A methionine on a helix of the target, a gammaproteobacterial cytochrome c, offers a flexible, nonpolar side chain for a binder to gather around. The starting design, a 63-residue minibinder, meets it with both a loop and a helix. Every structure and outcome here is a computer prediction, and none has been measured.

Target sequence: MQKTVLSITLLASLFGVVAEANSMPDPYAEPAAAIQARQGVHRLMGASLMDAGAIATGKKPWNGFTMLNRVDSLAGLSIIYNDFFFVPDSFTESKASDDLLERKEEFQSRSKALKNATLGLRLAVRNHDGNSSMKAVVTTIQACNACHQSFMKPATRLILPLPDAPAGH

Starting binder: MIKFDEIDFTKHTKDEKEEILNIAAVITYAQTDEEYREMAKKNPELKERYEKLEKLIEEKAKQ

Computed backbone of the complex, before any changes:
């Protein structure tokens, strides 16, 4: 009786942990999880690009390890970003425009241009080419905003980078 | 029109590079000359900043 009770309690605990882990939403299939995933990817891409841009301009001190970390992260995120946009029913509460599925070919062209821009930025940084790195930052920002122009709802559009208005002292 | 892919960034200061990024970001929303002219009518500050930056880039290219 004591061994049987212990076994049932242990199995319930393990089953509860496994059930909780197995119940986590799949962002490649579940609409709400897809929205959360692409919003998270989008925020990390923005943060990585803004920091890379600040380092490239000299607004932040140059650090080669940090810069490479930012542009590698940006490239990796841009590769997977597209996967979260074609999960059915994920557009109802999204910042993405309602016509994205009807314009799938155009979206994929914009996504490819963004990916290519981030890969070019990574290459320029790995080559230690400051001038090419700045050009690639410009190209990457413009690829982000071209996609935003085409596919973001007007009320939620983002301008990257945000205007810098340093305080006068 | 600013040709961003032709800029030699080694000739620009930090503040100039930051302004180049800001203008490049904003001007993306004007995909045609007509769209730019409409944007510039509604935002005289943007028009002034763009034209000032264009002149600066042209001057630095001569150096």

That methionine is M134, and the binder's F9, K17 and L21 all touch it. The binder's first helix runs from the target's G58 and K59, past V137, V138 and I141, to N145 and Q149, with the target's proline-rich tail alongside. Each design makes one or more swaps in the running best, initially this starting binder.

All told, the N22I variant is predicted to bind the target far more weakly. The binder's N22, in the first helix, rests against P163 in the target's tail. Isoleucine might seem a good partner for proline, but the variant has no reliable pose. Its branched shape or the loss of the polar amide may be responsible.

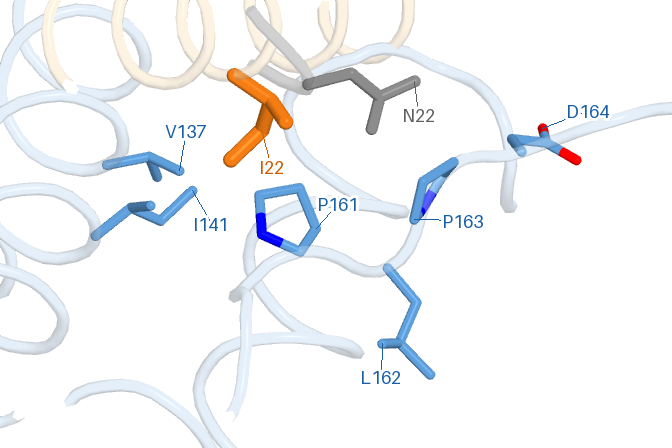
N22I laid onto the earlier pose near target P161, L162 and P163, with the old side chain gray, the new one orange and target residues blue. Throughout, dashed lines are the polar contacts of just the one model drawn; the text counts only contacts that most of the models share.

The binder carrying F9Q is expected to underperform the running best. In the binder's opening loop, F9 lies against target M134 and K135 and makes a backbone hydrogen bond to N131. Glutamine keeps no steady contact and the binder docks differently, suggesting that the ring helps seat this loop.

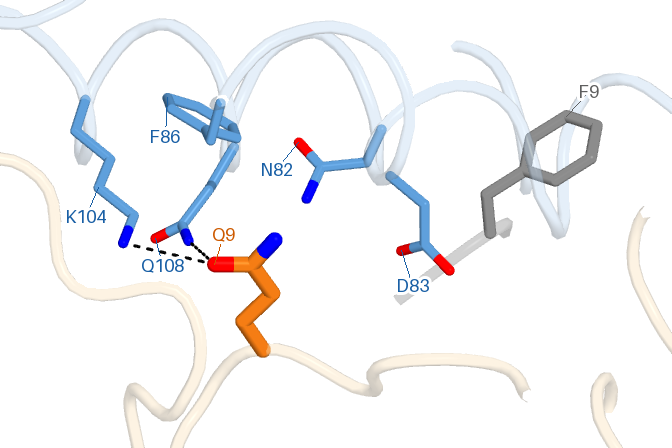
F9Q near target N82, D83 and F86, with the old binder laid onto the new pose.

After A24K, the modelled binder holds on to the target far more loosely than the running best does. A24, in the first helix, sits against target Q142 and hydrogen bonds to it through the backbone. No dependable pose remains with lysine, whose long, charged side chain probably cannot fit so close an approach.

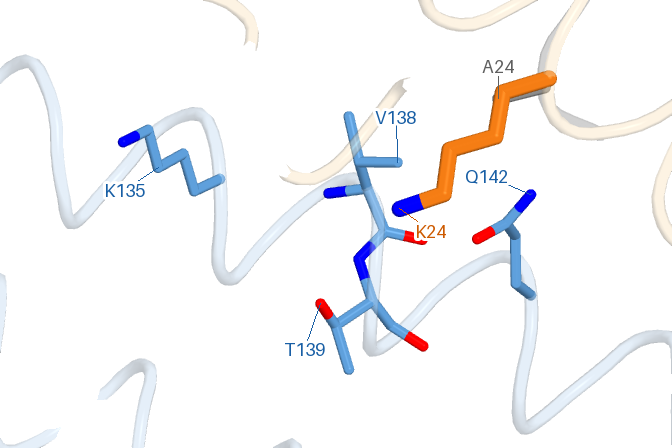
A24K laid onto the earlier pose near target V138, T139 and Q142.

The F9I mutant should bind the target far less avidly than the running best. Isoleucine is hydrophobic, yet the model cannot place this binder with confidence. Covering target M134 and K135 seems to call for the reach or flat face of phenylalanine.

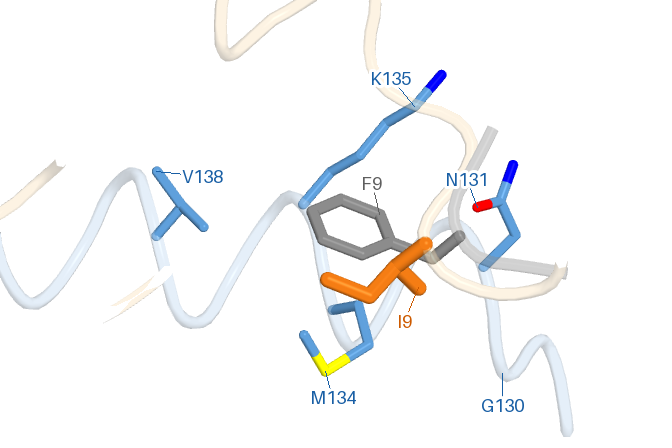
F9I laid onto the earlier pose near target N131, M134 and K135.

For K17N+E18L+L21Y, the predicted binding outlook is strongly negative. All these first-helix residues touch target T57. E18 also meets K59, while K17 meets M134 and L21 fills the nonpolar patch of M134, V137, V138 and I141. Tyrosine may crowd that patch, but with no trustworthy pose the swaps cannot be judged separately.

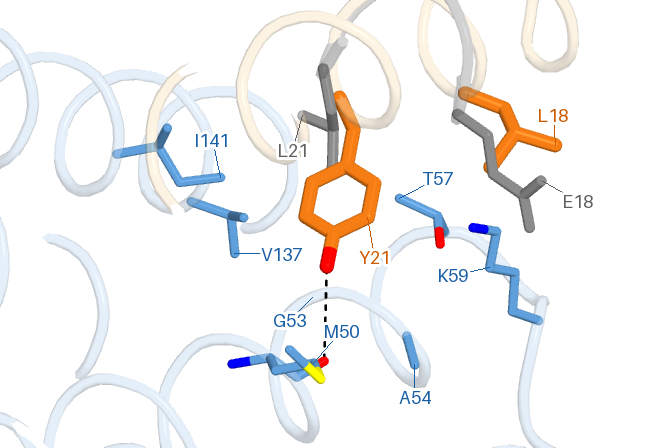
L21Y and E18L near target T57, K59, V137 and I141.

Predicted engagement of the target by the E18L+N22E+A25M variant wanes sharply. The original residues meet target T57 and K59, P163, and N145, respectively, and the variant finds no convincing pose. Removing an acid beside K59 or adding one beside P163 could hurt, though neither change is isolated.

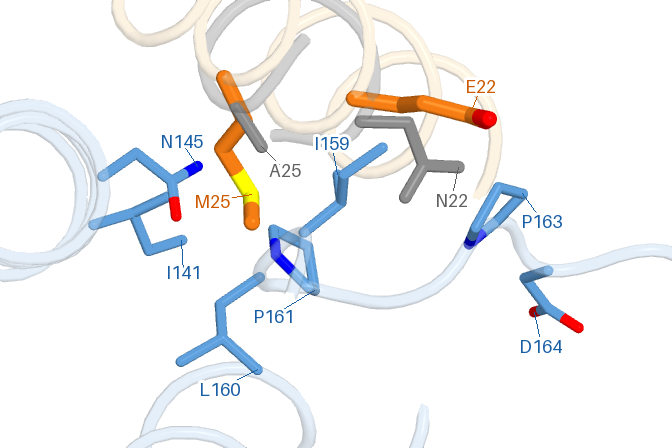
A25M and N22E laid onto the earlier pose near target I141, N145, L160 and P163.

All told, the F9A variant is computed to bind more weakly. As with glutamine, the pose changes and position 9 loses its steady hold. Alanine could in principle keep the backbone hydrogen bond to target N131, so that bond probably depends on the ring anchoring the loop.

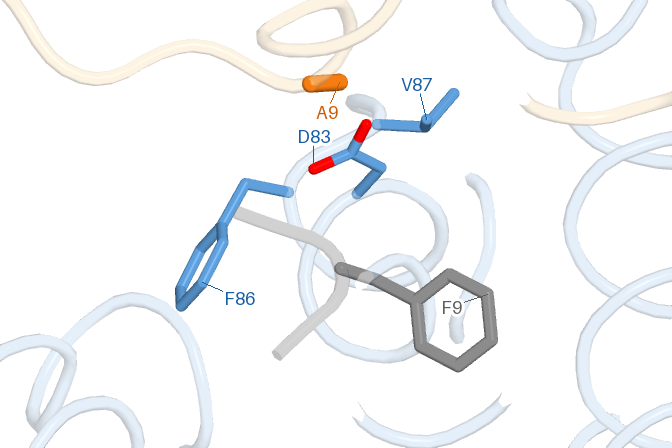
F9A near target D83, F86 and V87, with the old binder laid onto the new pose.

With T10S+A24S+T28H, the binder is predicted to fall far short of the running best. T10 in the loop touches target N131, A24 meets Q142, and T28 lies against Q142, N145 and A146. The resulting pose is unreliable. Histidine may be too large for this close meeting of helices, although either serine could contribute.

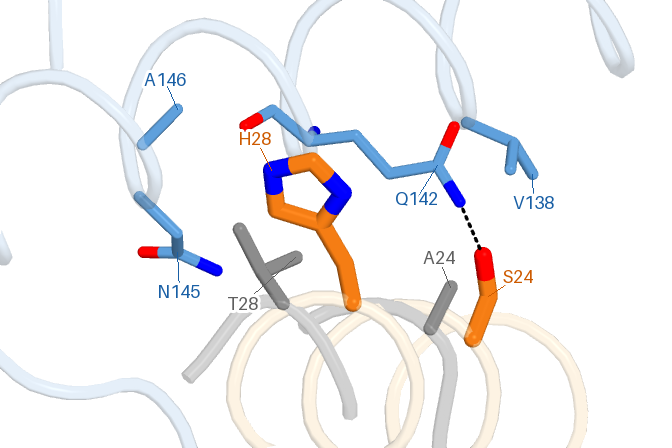
T28H and A24S near target V138, Q142, N145 and A146.

After F9V+K17P+N22L, the predicted grip is far looser than that of the running best, and no credible pose emerges. The design gives up the ring against target M134, puts a helix-breaking proline where K17 meets T57 and M134, and replaces the amide beside P163. Any of these could account for the loss.

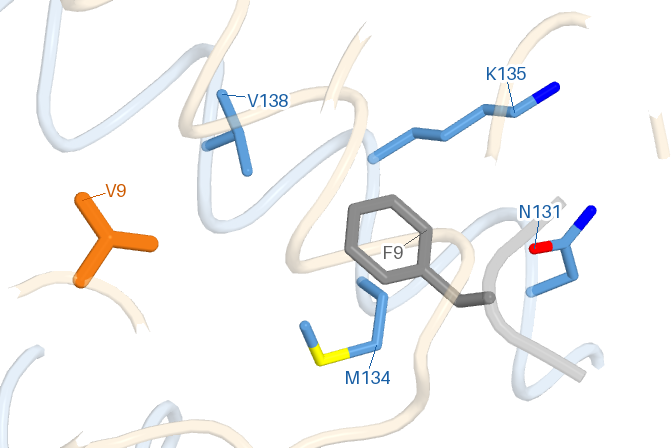
F9V laid onto the earlier pose near target N131, M134 and K135.

The T28S mutant should bind more avidly than the running best. Threonine rests against target Q142, N145 and A146, whereas serine keeps Q142 and hydrogen bonds to N145. The binder's Q31 picks up A146, while its L21 loses V138. Shedding a methyl group plausibly lets the hydroxyl find a better position. This design becomes the running best.

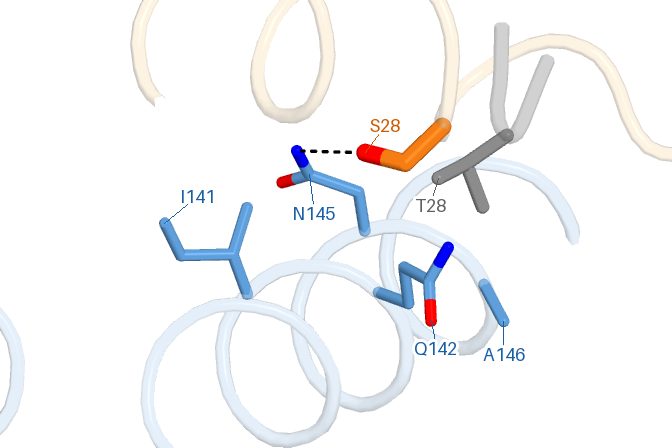
T28S near target Q142, N145 and A146.

For A25M, the predicted binding outlook is about neutral. Methionine keeps alanine's backbone hydrogen bond to target N145 and reaches the nonpolar M50, I141 and L160. There is evidently room for it, but the added contacts bring no clear gain, and the swap is not kept on its own.

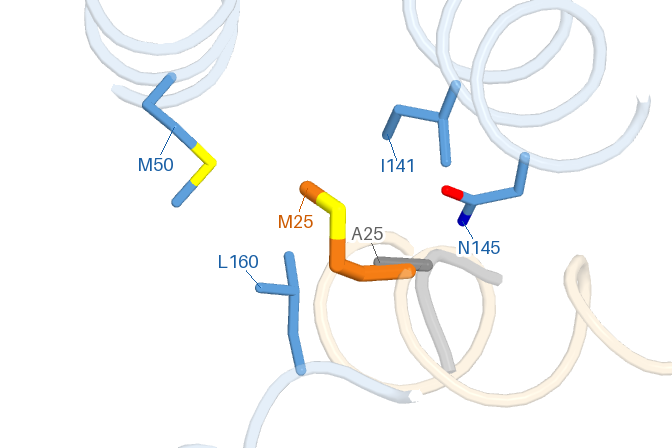
A25M near target M50, I141, N145 and L160.

Engagement of the target by the K14R+A25M+Y36K variant intensifies in the prediction. Where K14 touches target G58, arginine hydrogen bonds to that residue's backbone and also lies along K59. M25 reaches target M50 and L160. Position 36, in the second helix, has no steady target contact before or after.

Arginine's guanidinium is well suited to exposed loop backbone, and A25M alone is neutral, so the new hydrogen bond is an appealing explanation. An indirect effect of Y36K or cooperation among the swaps is also possible. All three are carried into the new running best.

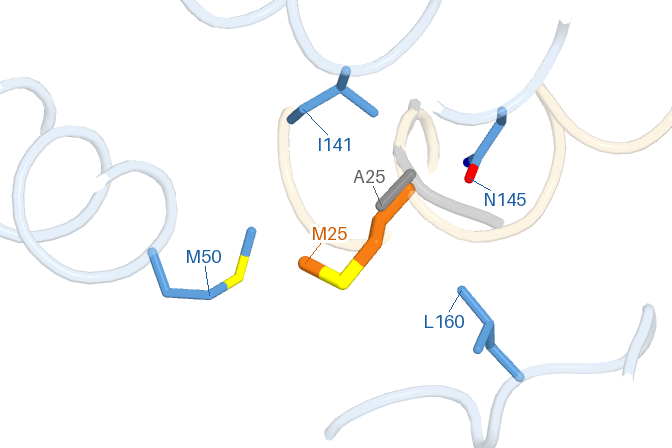
A25M, as part of the combined design, near target M50, I141, N145 and L160.

All told, the L46M variant is expected to bind more weakly. Both side chains touch target L162 from the binder's third helix. The binder gains contacts, including I23 with L162 and a salt bridge from E35 to target R157, but S28 loses Q142 and Q31 loses A146. These shifts do not clearly explain the decline.

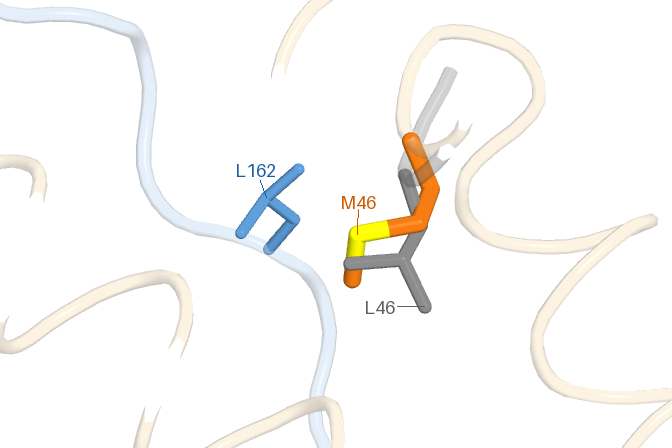
L46M beside target L162.

The binder carrying D15M+E19M+E45F is predicted to underperform the running best by a wide margin. The original acids all meet the target's tail: D15 at P166 and H169, E19 at P166, and E45 at L162. M15 and F45 make no steady contact, and M19 only grazes P163.

The binder's E18 also loses P166 and its salt bridge to target K59, and R49 loses A165. New hydrogen bonds from Q31 to target R110 and S150 do not compensate. As a group, the hydrophobic replacements seem to hold the tail less well.

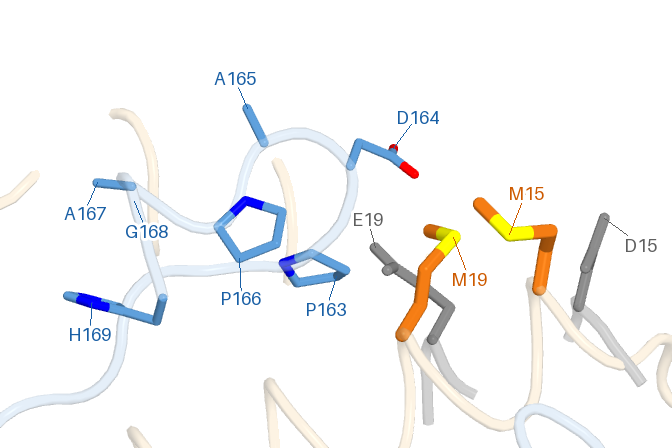
D15M and E19M near target P163, P166 and H169.

After Q31M, the binder is computed to hold on far more loosely than the running best does. Q31, in the loop following the first helix, lies against target A146 and Q149. Methionine is similar in length but yields no secure pose, which suggests that this partly polar surface favors the amide.

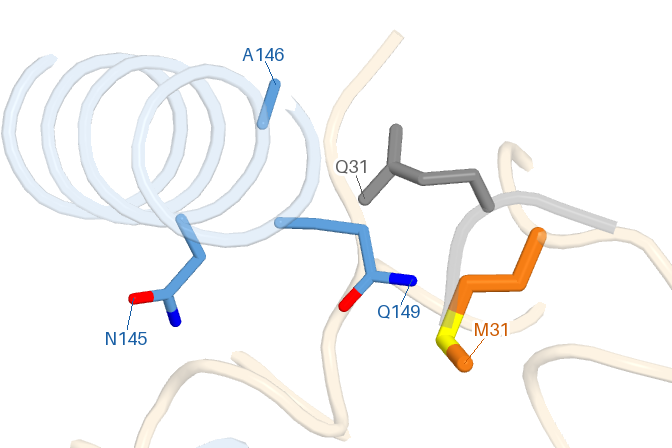
Q31M laid onto the earlier pose near target N145, A146 and Q149.

The E19L+A24F+Q31R mutant should bind far less avidly than the running best. E19 touches target P166, A24 only brushes V138 and I141, and Q31 meets A146 and Q149. The model finds no firm placement. Crowding at position 24 would fit the lysine result, but the other swaps cloud that reading.

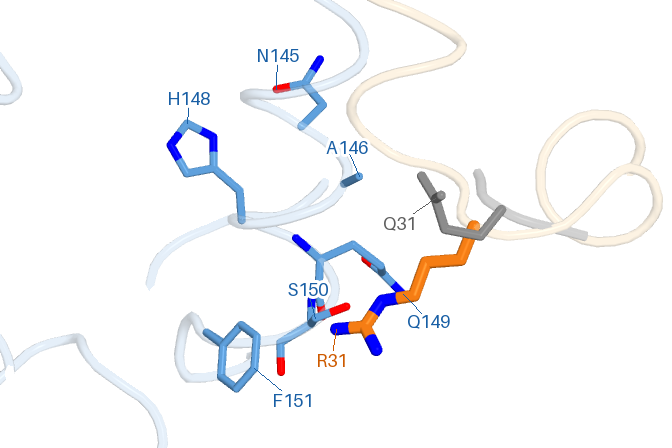
Q31R laid onto the earlier pose near target A146, H148 and Q149.

For T10D+D15A+Q31M, the predicted binding outlook is strongly negative, again without a reliable pose. T10 touches target N131, D15 meets P166 and H169, and Q31 meets A146 and Q149. Since Q31M alone has a similar effect, little can be inferred about the other swaps.

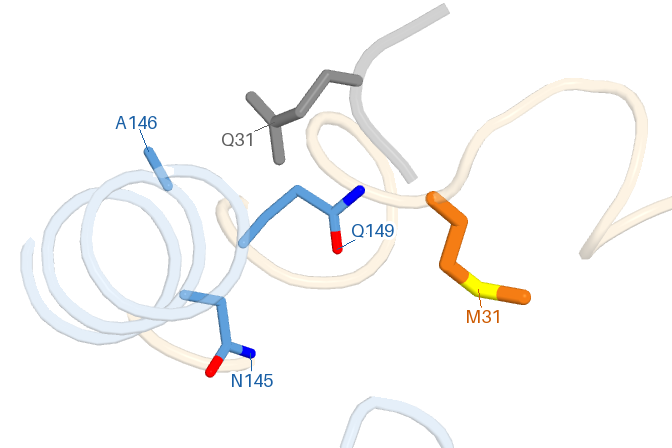
Q31M, as part of the combined design, laid onto the earlier pose near target N145, A146 and Q149.

Modelled engagement of the target by the R49F variant drops steeply. From the third helix, R49 lies against target L162 and A165 and hydrogen bonds to the backbone of P163. Phenylalanine touches P163, A165 and P166 but cannot donate that bond. The binder's D15 and E18 also lose P166, and F9 loses its packing against N131. The arginine probably helps position the tail for other residues.

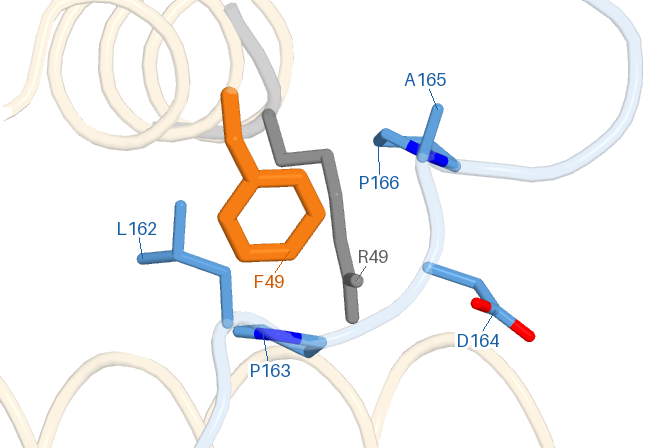
R49F near target L162, P163, A165 and P166.

All told, the V26F variant is predicted to bind more weakly. V26, in the first helix, touches target L162, and phenylalanine keeps that contact while adding P161. The contacts do not explain the loss, though the larger ring may strain the fit against the tail.

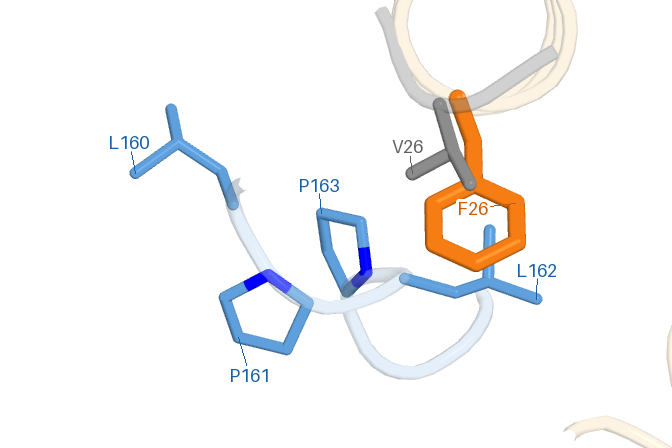
V26F near target P161, L162 and P163.

The best design overall is K14R+A25M+T28S+Y36K. It has a confidently modelled interface and is predicted to bind far better than the starting binder.

Final binder: MIKFDEIDFTKHTRDEKEEILNIAMVISYAQTDEEKREMAKKNPELKERYEKLEKLIEEKAKQ

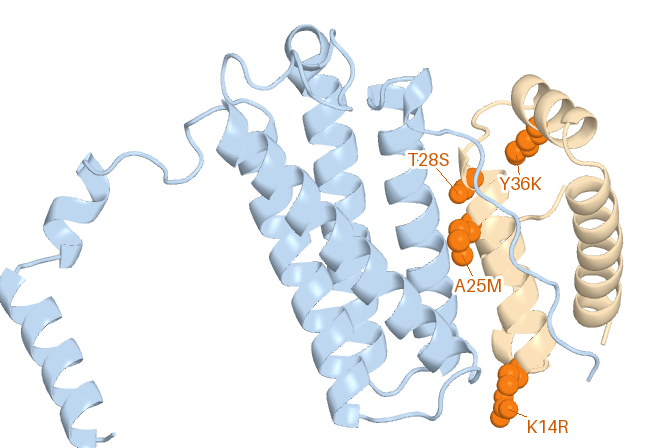
The whole final complex, with the target pale blue, the binder pale orange and side chains that differ from the start as orange spheres.

Against the target's helices, the predictions favor phenylalanine at binder position 9 over M134 and K135, with L21 on the neighboring nonpolar patch, though L21 is never varied alone. They favor small side chains near Q142 and N145: alanine at 24, and serine at 28 to make a hydrogen bond. Glutamine suits position 31 beside A146 and Q149, and methionine is tolerated at 25.

Along the target's loops, the predictions favor arginine at 49 for the backbone of P163, and possibly at 14 for that of G58. They support keeping N22 against P163, V26 and L46 against L162, and the binder's acids near K59 and the tail, although those acids change only in combinations.

The predictions argue against replacing the ring at 9, adding bulk at 24 or 26, and trading polar interface residues for hydrophobic ones. Extra nonpolar contact alone brings no clear predicted gain here, while both improvements come with a new hydrogen bond to the target.